Scientist: The target is a DUF559 domain-containing protein from Micrococcaceae.

Target sequence: MSNIATTSRQRRASKIIEFSAADSESPGESISRANMILQGFPAPRLQATFTLKNGKTARTDFWWPELDLVGEFDGQGKYLRSELRGGKTIQQVVMDEKARENALRALGLTVIRWDWGEMMNPRAFANILIDGGLRSSRTP

Starting minibinder: MDSLKKRFEAMIKMIKDFLESPDNTEDTLKLVLRMLEFWIKKLKKEGLDEDEKEILKEFEELKEELKKKLDKAAA

Predicted starting complex, target first:
Amino acid sequence: MSNIATTSRQRRASKIIEFSAADSESPGESISRANMILQGFPAPRLQATFTLKNGKTARTDFWWPELDLVGEFDGQGKYLRSELRGGKTIQQVVMDEKARENALRALGLTVIRWDWGEMMNPRAFANILIDGGLRSSRTP
Amino acid sequence: MDSLKKRFEAMIKMIKDFLESPDNTEDTLKLVLRMLEFWIKKLKKEGLDEDEKEILKEFEELKEELKKKLDKAAA
Repeated sequence: MSNIATTSRQRRASKIIEFSAADSESPGESISRANMILQGFPAPRLQATFTLKNGKTARTDFWWPELDLVGEFDGQGKYLRSELRGGKTIQQVVMDEKARENALRALGLTVIRWDWGEMMNPRAFANILIDGGLRSSRTP
Repeated sequence: MDSLKKRFEAMIKMIKDFLESPDNTEDTLKLVLRMLEFWIKKLKKEGLDEDEKEILKEFEELKEELKKKLDKAAA
């Protein structure tokens, strides 16, 4: 059974299918979740799949349905991104990422992203999560 | 921009606060232990300056404390 994540608008008309966090987590995603817990942020759902307006799907790393918020961990450095680009220029990769983000935003979602450096900086990570709309139970 | 030392020190404080909080559970303890083991392994592989040696000592102490709490939670 595939997992289908929905926005608040879609939830009024659709079923929500939840999936297990443990089955889909990379180390970076697990460590991101640990940092969220340590700082008192709500636990996300993992590996949510959204149907975009063009009929294609997008899978996100983290999802907080109550906030229409998705989060993306970028564990790939410049070298790994270059190897995985499949012949695309760096400029094309950046534009593809922007197009994907815009497609998710068109569904009513807020999108936040972080890399290893940001995730391992507690203040920077907290600021990213707060900018996305999350609130910590351990800080005012 | 915070130094790496300051980032790890903040993480240590947050783990200590977590261990004293009523919010820790078997599942959250396992997740925090996984993160700590990752950082211990990474520090040992990358060579250590004086600050990193001190951080590693604190991480190892927290790892043992986490394991003790996890053993109690699993019993």

All structures and changes in binding here are predicted, not measured.

Tell me whether R34L+W39Y leaves binding better or worse than the starting design, our first reference.

Colleague: Worse, by prediction. In the binder's second helix, Arg34 hydrogen-bonds to target Ser30 and Trp39 rests against target Met120. Leucine's side chain cannot make that bond, and tyrosine offers less surface. The variant has no reliable docked position, so these explanations are inferences.

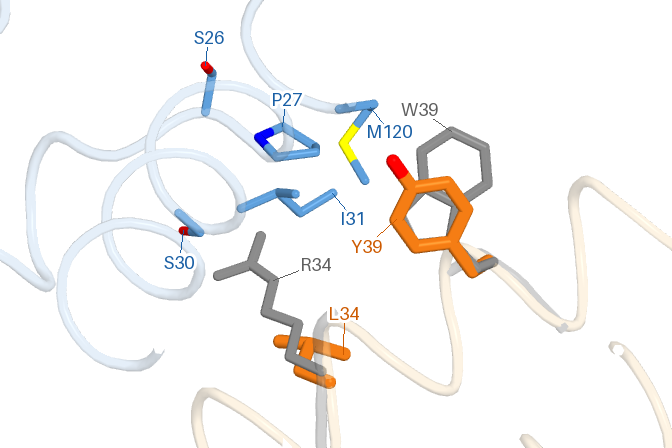
R34L and W39Y near target Ser30 and Met120, with old side chains gray, new ones orange and target residues blue. Dashes in these pictures mark polar contacts in a single prediction; the text counts only contacts that most of the models share.

Scientist: Would R7K+M35F tighten or loosen the grip?

Colleague: The prediction loosens it, and the placement becomes uncertain. Binder Arg7, in the first helix, touches target Asn121, while binder Met35 lies among target Ile31, Ala34 and Leu38. Lysine keeps the charge, but a rigid phenyl ring may fit that hydrophobic patch less well than flexible methionine.

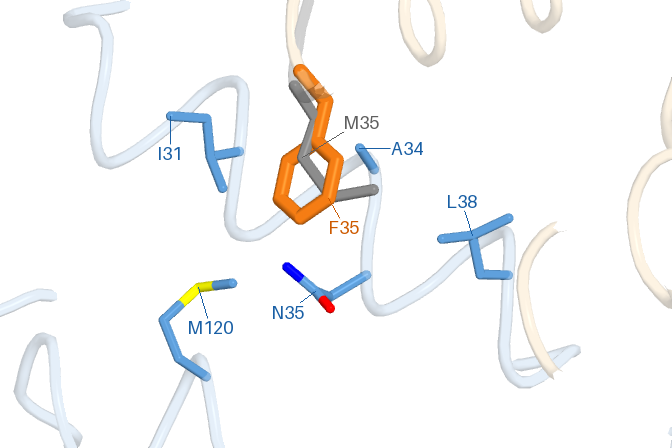
M35F with target Ile31, Ala34 and Leu38.

Scientist: How would you describe the impact of D2Y+F18I?

Colleague: Negative, in the model, with no dependable pose. Tyrosine cannot keep the salt bridge from Asp2, at the binder's tip, to target Arg123. Isoleucine may also fall short of target Leu38, which binder Phe18 reaches from the first helix.

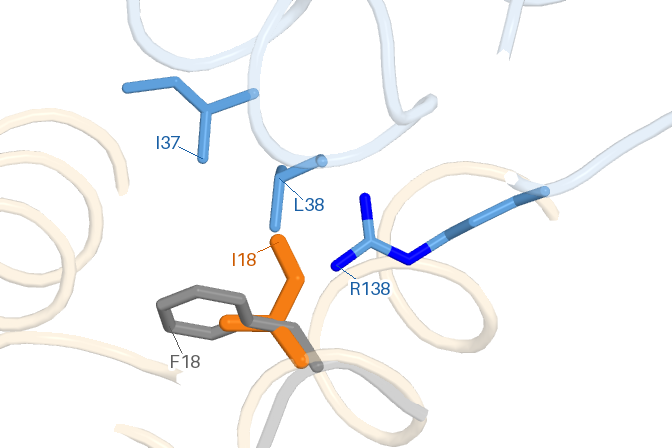
F18I with target Ile37 and Leu38.

Scientist: What's the verdict on R7P+I15R?

Colleague: Unfavourable, with weaker predicted binding and unsettled docking. Proline may distort the first helix where binder Arg7 meets target Asn121. Arginine puts a charge where binder Ile15 makes hydrophobic contact with target Leu38. Either could be responsible.

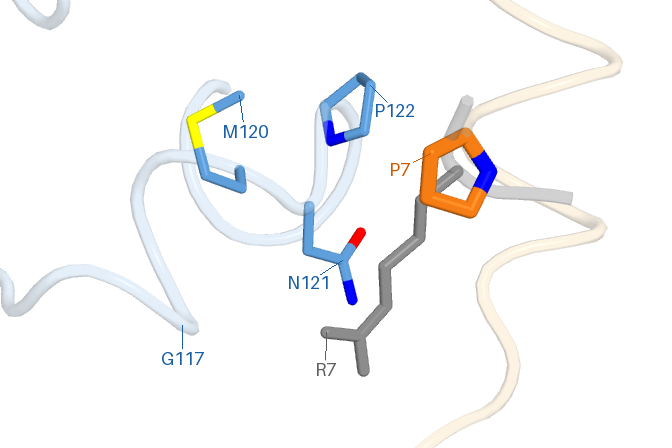
R7P with target Met120, Asn121 and Pro122.

Scientist: What does T28S+R34I do to binding?

Colleague: It is expected to weaken it. Binder Thr28, early in the second helix, touches target Ile37, and serine lacks its methyl group. Isoleucine gives up binder Arg34's hydrogen bond to target Ser30. No trustworthy complex emerges to show which matters.

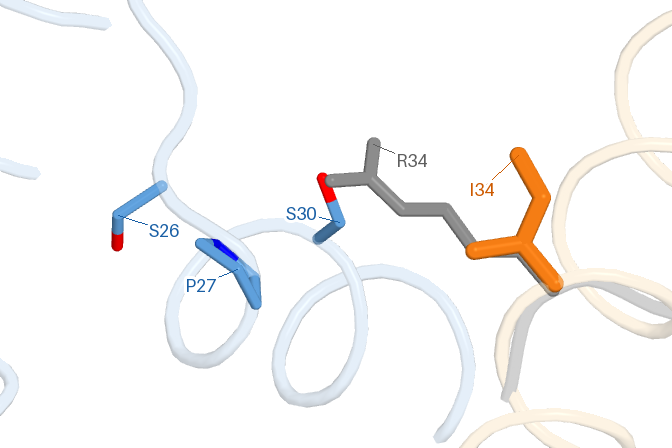
R34I with target Pro27 and Ser30.

Scientist: Should I expect R7N+A10E to leave binding intact, or change it?

Colleague: Change it, for the better, by prediction. Where binder Arg7 meets only target Asn121, asparagine settles against Met120, Asn121 and Pro122. Binder Ala10 just grazes target Pro122, whereas the longer glutamate lies against it. The first helix seems to fit this stretch more closely, though the credit cannot be split. This variant becomes the reference.

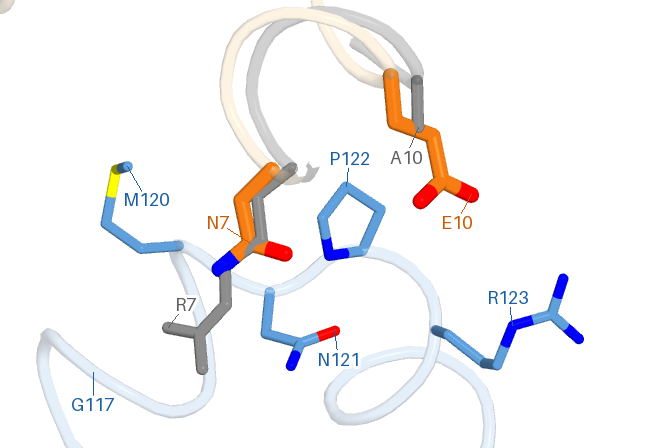
R7N and A10E with target Met120, Asn121, Pro122 and Arg123.

Scientist: Does M11D+L31K leave binding better or worse than that reference?

Colleague: Much worse, as modelled, with no clear placement. Binder Met11 contacts target Met120 and Pro122, and binder Leu31 lies along target Ser30, Arg33 and Ala34. Both hydrophobic side chains become charged ones, which are probably costly to shield from water.

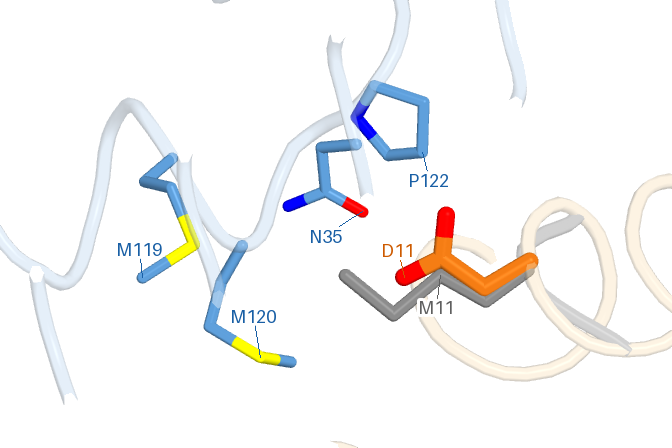
M11D with target Met120 and Pro122.

Scientist: Would V32W+R34H tighten or loosen the grip?

Colleague: Loosen it greatly, the prediction says, leaving the pose in doubt. Binder Val32 sits against target Leu38, where tryptophan may be too bulky. Binder Arg34 now hydrogen-bonds to target Ser30 and the backbone of Glu25, a span histidine may not cover.

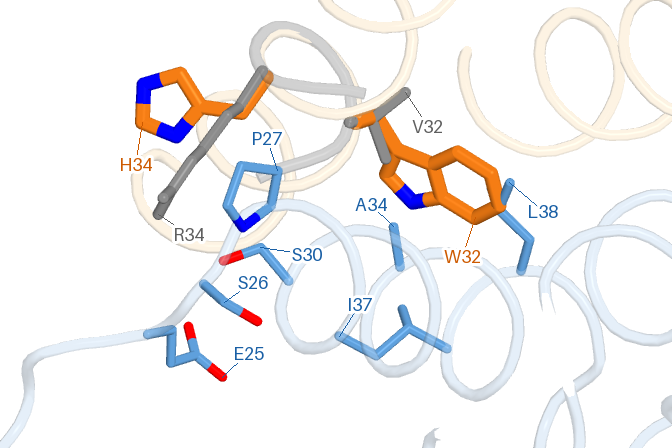
V32W and R34H with target Glu25, Ser30 and Leu38.

Scientist: How would you describe the impact of F8M+F38Q?

Colleague: Negative, most likely, with no convincing docked model. Binder Phe8 touches target Met120, and binder Phe38 covers target Pro27, Ile31 and Trp116. Both rings go, and polar glutamine seems ill suited to the latter hydrophobic surface.

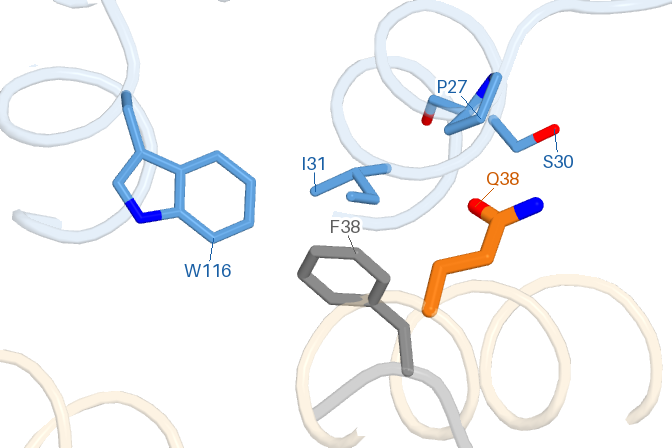
F38Q with target Pro27, Ile31 and Trp116.

Scientist: What's the verdict on F18Y+T28D?

Colleague: Favourable: predicted binding improves greatly. Binder Tyr18 keeps phenylalanine's contact with target Leu38 and adds Ile37, which binder Asp28 touches just as threonine does. Binder Leu31 also gains target Ile37, while binder Met11 loses target Met120. Fuller coverage of Ile37 may explain the gain, but neither mutation is tested alone. This is the new reference.

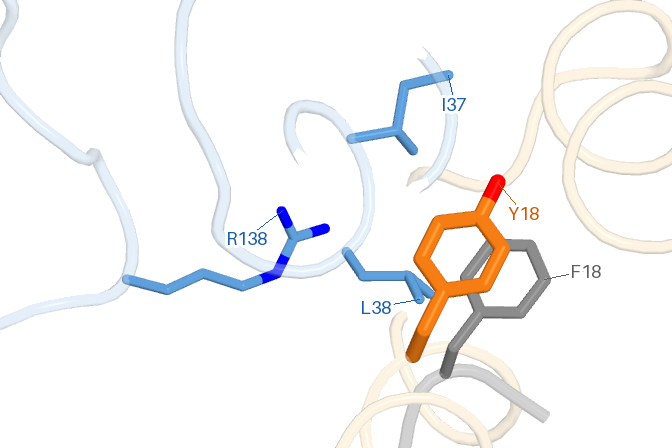
F18Y with target Ile37, Leu38 and Arg138.

Scientist: What does N7Y+M14T do to binding?

Colleague: It sharply weakens predicted binding and leaves the docking unresolved. Binder Asn7 hydrogen-bonds to the backbone of target Met120, a close fit that tyrosine probably cannot copy. Threonine may be too short to replace binder Met14 against target Gln39 and Pro122.

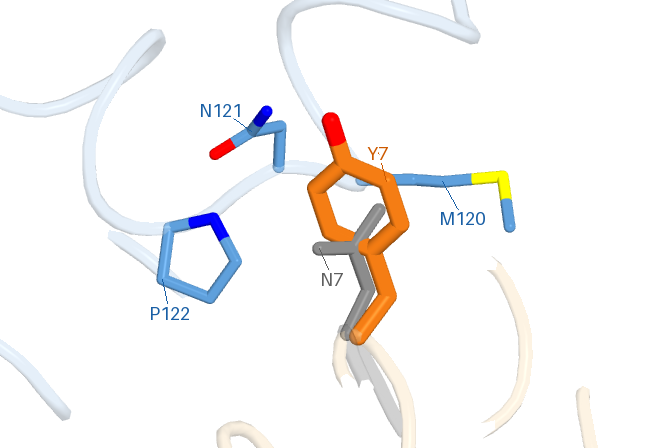
N7Y with target Met120, Asn121 and Pro122.

Scientist: Should I expect D23N+L31F to leave binding intact, or change it?

Colleague: Expect a large change for the worse, with no firm pose. Asp23, in a binder loop, has no lasting target contact in the reference. Binder Leu31 fits among target Ser30, Arg33, Ala34 and Ile37. Phenylalanine is hydrophobic too, so its shape may be the problem.

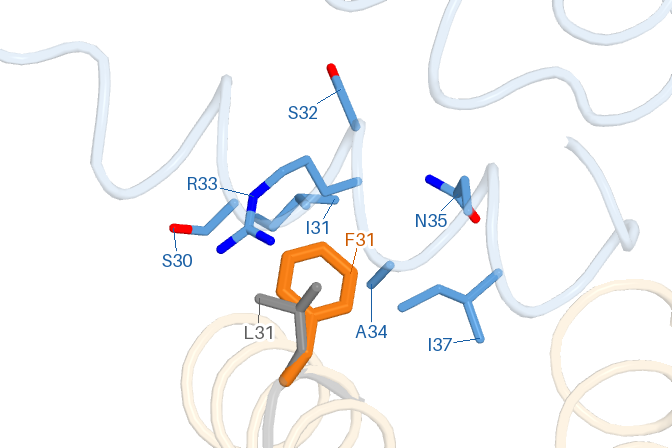
L31F with target Ser30, Arg33, Ala34 and Ile37.

Scientist: Tell me whether E10D+V32T leaves binding better or worse.

Colleague: Far worse, by prediction, and the binder cannot be placed reliably. Shortening binder Glu10 may pull it off target Pro122, while threonine brings a hydroxyl to binder Val32's hydrophobic contact with target Leu38. Aspartate is also a poorer helix former than glutamate.

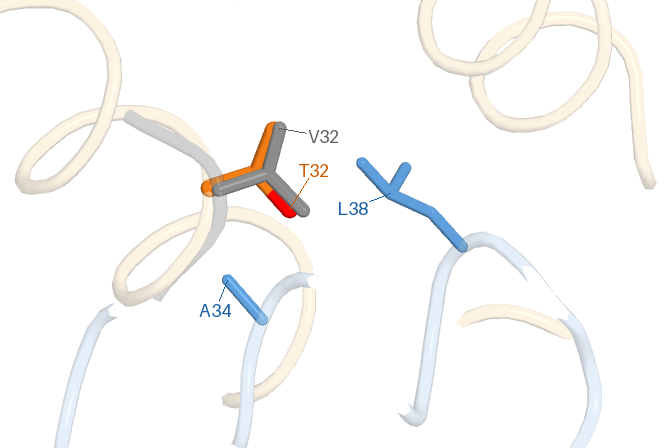
V32T with target Ala34 and Leu38.

Scientist: Would F8N+M35I tighten or loosen the grip?

Colleague: Loosen it considerably in the model, with no settled arrangement. Small, polar asparagine replaces binder Phe8's ring beside target Met120. Branched isoleucine, like phenylalanine earlier, may lack the flexibility binder Met35 uses to fit among target Ile31, Ala34 and Leu38.

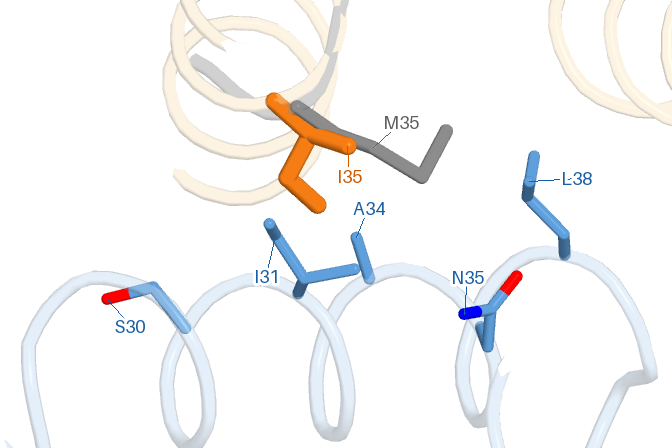
M35I with target Ile31, Ala34 and Leu38.

Scientist: How would you describe the impact of E10Q+Y18H?

Colleague: Strongly negative, most likely, and the pose is uncertain. Glutamine keeps binder Glu10's length beside target Pro122 but drops its charge. Histidine is smaller and more polar than binder Tyr18, so it may cover target Ile37 and Leu38 poorly.

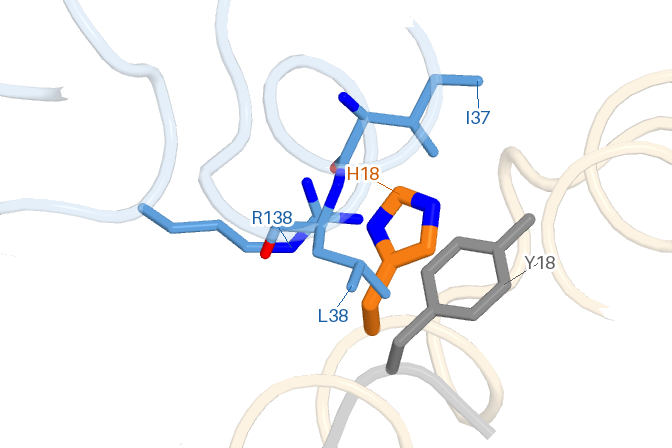
Y18H with target Ile37 and Leu38.

Scientist: What's the verdict on L4M+F38L?

Colleague: Unfavourable, with much weaker predicted binding and no credible placement. Binder Leu4 only brushes target Met120, whereas binder Phe38 spans target Pro27, Ile31 and Trp116. Leucine and glutamine there both appear in weaker variants, suggesting that the broad ring matters.

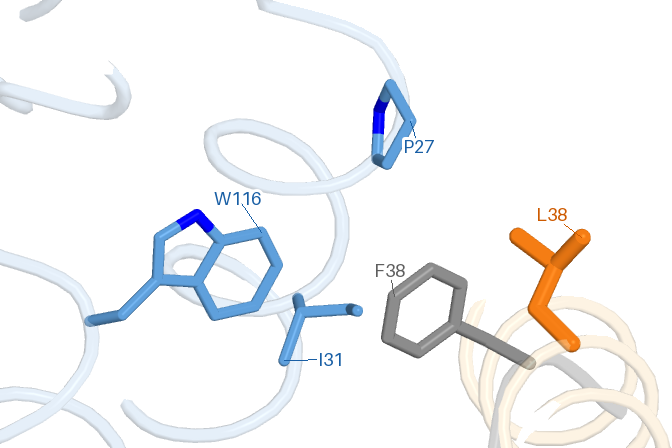
F38L with target Pro27, Ile31 and Trp116.

Scientist: What does M14L+A73V do to binding?

Colleague: It strengthens predicted binding. Binder Leu14 meets target Gln39 and Pro122 just as methionine does, and position 73, in the binder's third helix, stays off the target. The contacts don't explain the gain. Both mutations carry forward into the reference.

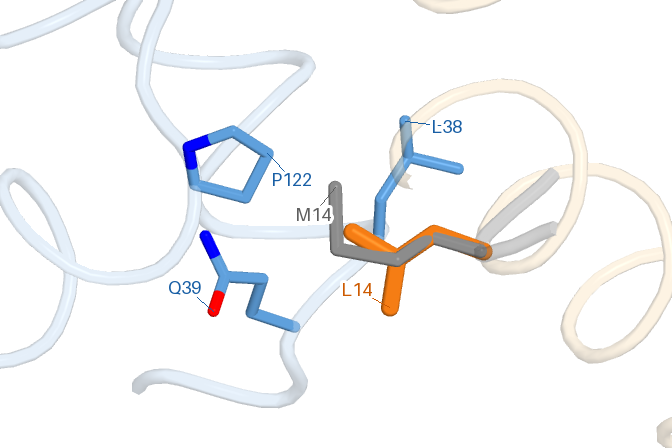
M14L with target Leu38, Gln39 and Pro122.

Scientist: Should I expect R34G+G47D to leave binding intact, or change it?

Colleague: Expect it to worsen markedly, with docking in doubt. Binder Arg34 now only skims target Ser30, and Gly47, in a binder loop, has no stable target contact. Lost contacts explain little, but adding glycine to a helix or removing it from a turn could unsettle the fold.

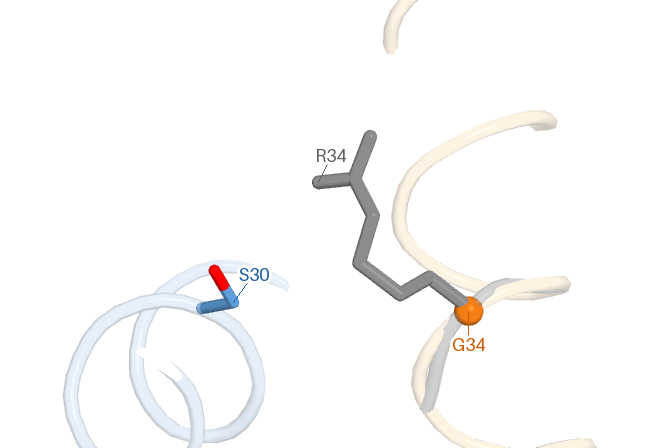
R34G with target Ser30.

Scientist: Tell me whether L4R+I15T leaves binding better or worse.

Colleague: Much worse, as computed. Binder Arg4 loses leucine's faint touch on target Met120, and Thr15 hardly reaches target Leu38, which isoleucine sits firmly against. The binder shifts, and its Phe38 leaves target Pro27. Weaker hydrophobic anchoring may be the cause.

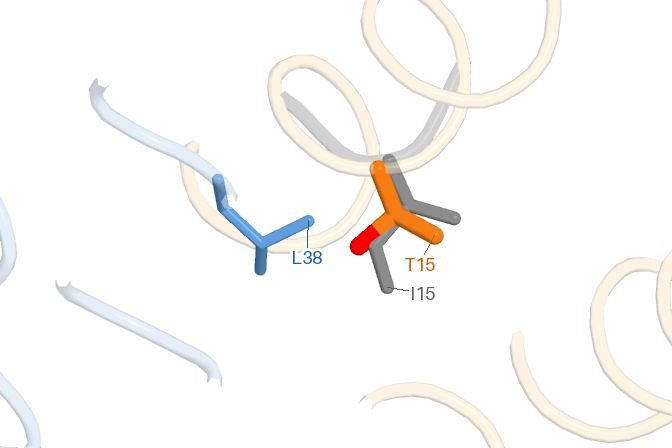
I15T with target Leu38.

Scientist: Which design comes out best overall?

Colleague: The one carrying R7N+A10E+M14L+F18Y+T28D+A73V. It has a confidently modelled interface and is predicted to bind far better than the start.

Final sequence: MDSLKKNFEEMIKLIKDYLESPDNTEDDLKLVLRMLEFWIKKLKKEGLDEDEKEILKEFEELKEELKKKLDKVAA

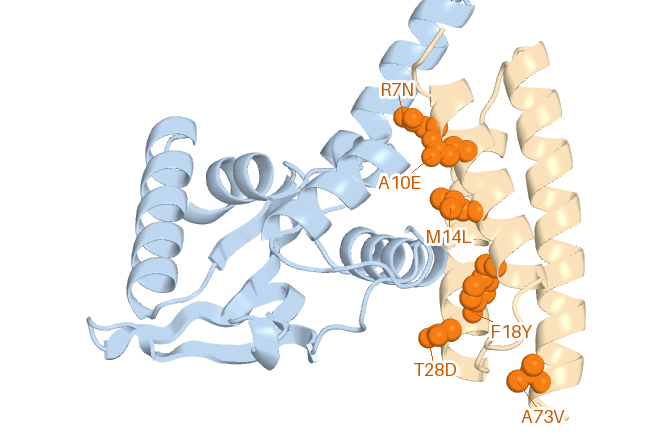
The final complex, with the target pale blue, the binder pale orange and the changed side chains as orange spheres.

Scientist: What does this target want from a binder?

Colleague: The predictions favor hydrophobic cover for the target helix carrying Ile31, Ala34, Ile37 and Leu38. The binder supplies it with aliphatic Ile15, Leu31 and Val32, flexible Met35 and aromatic Tyr18, with Asp28 also touching target Ile37. Binder Phe38 lays a broad ring over target Pro27, Ile31 and Trp116.

Around target Pro122, they favor compact, polar Asn7, hydrophobic Leu14 and the longer, acidic Glu10, which forms a salt bridge with target Arg123 in the final model.

They disfavor charged or polar replacements at the hydrophobic contacts, extra bulk at binder positions 31, 32 and 35, loss of the rings at 8, 18 and 38, and proline or glycine within the helices. Every replacement of binder Arg34 also comes in a weaker variant. Since all mutations come in pairs, each single-position preference remains an inference.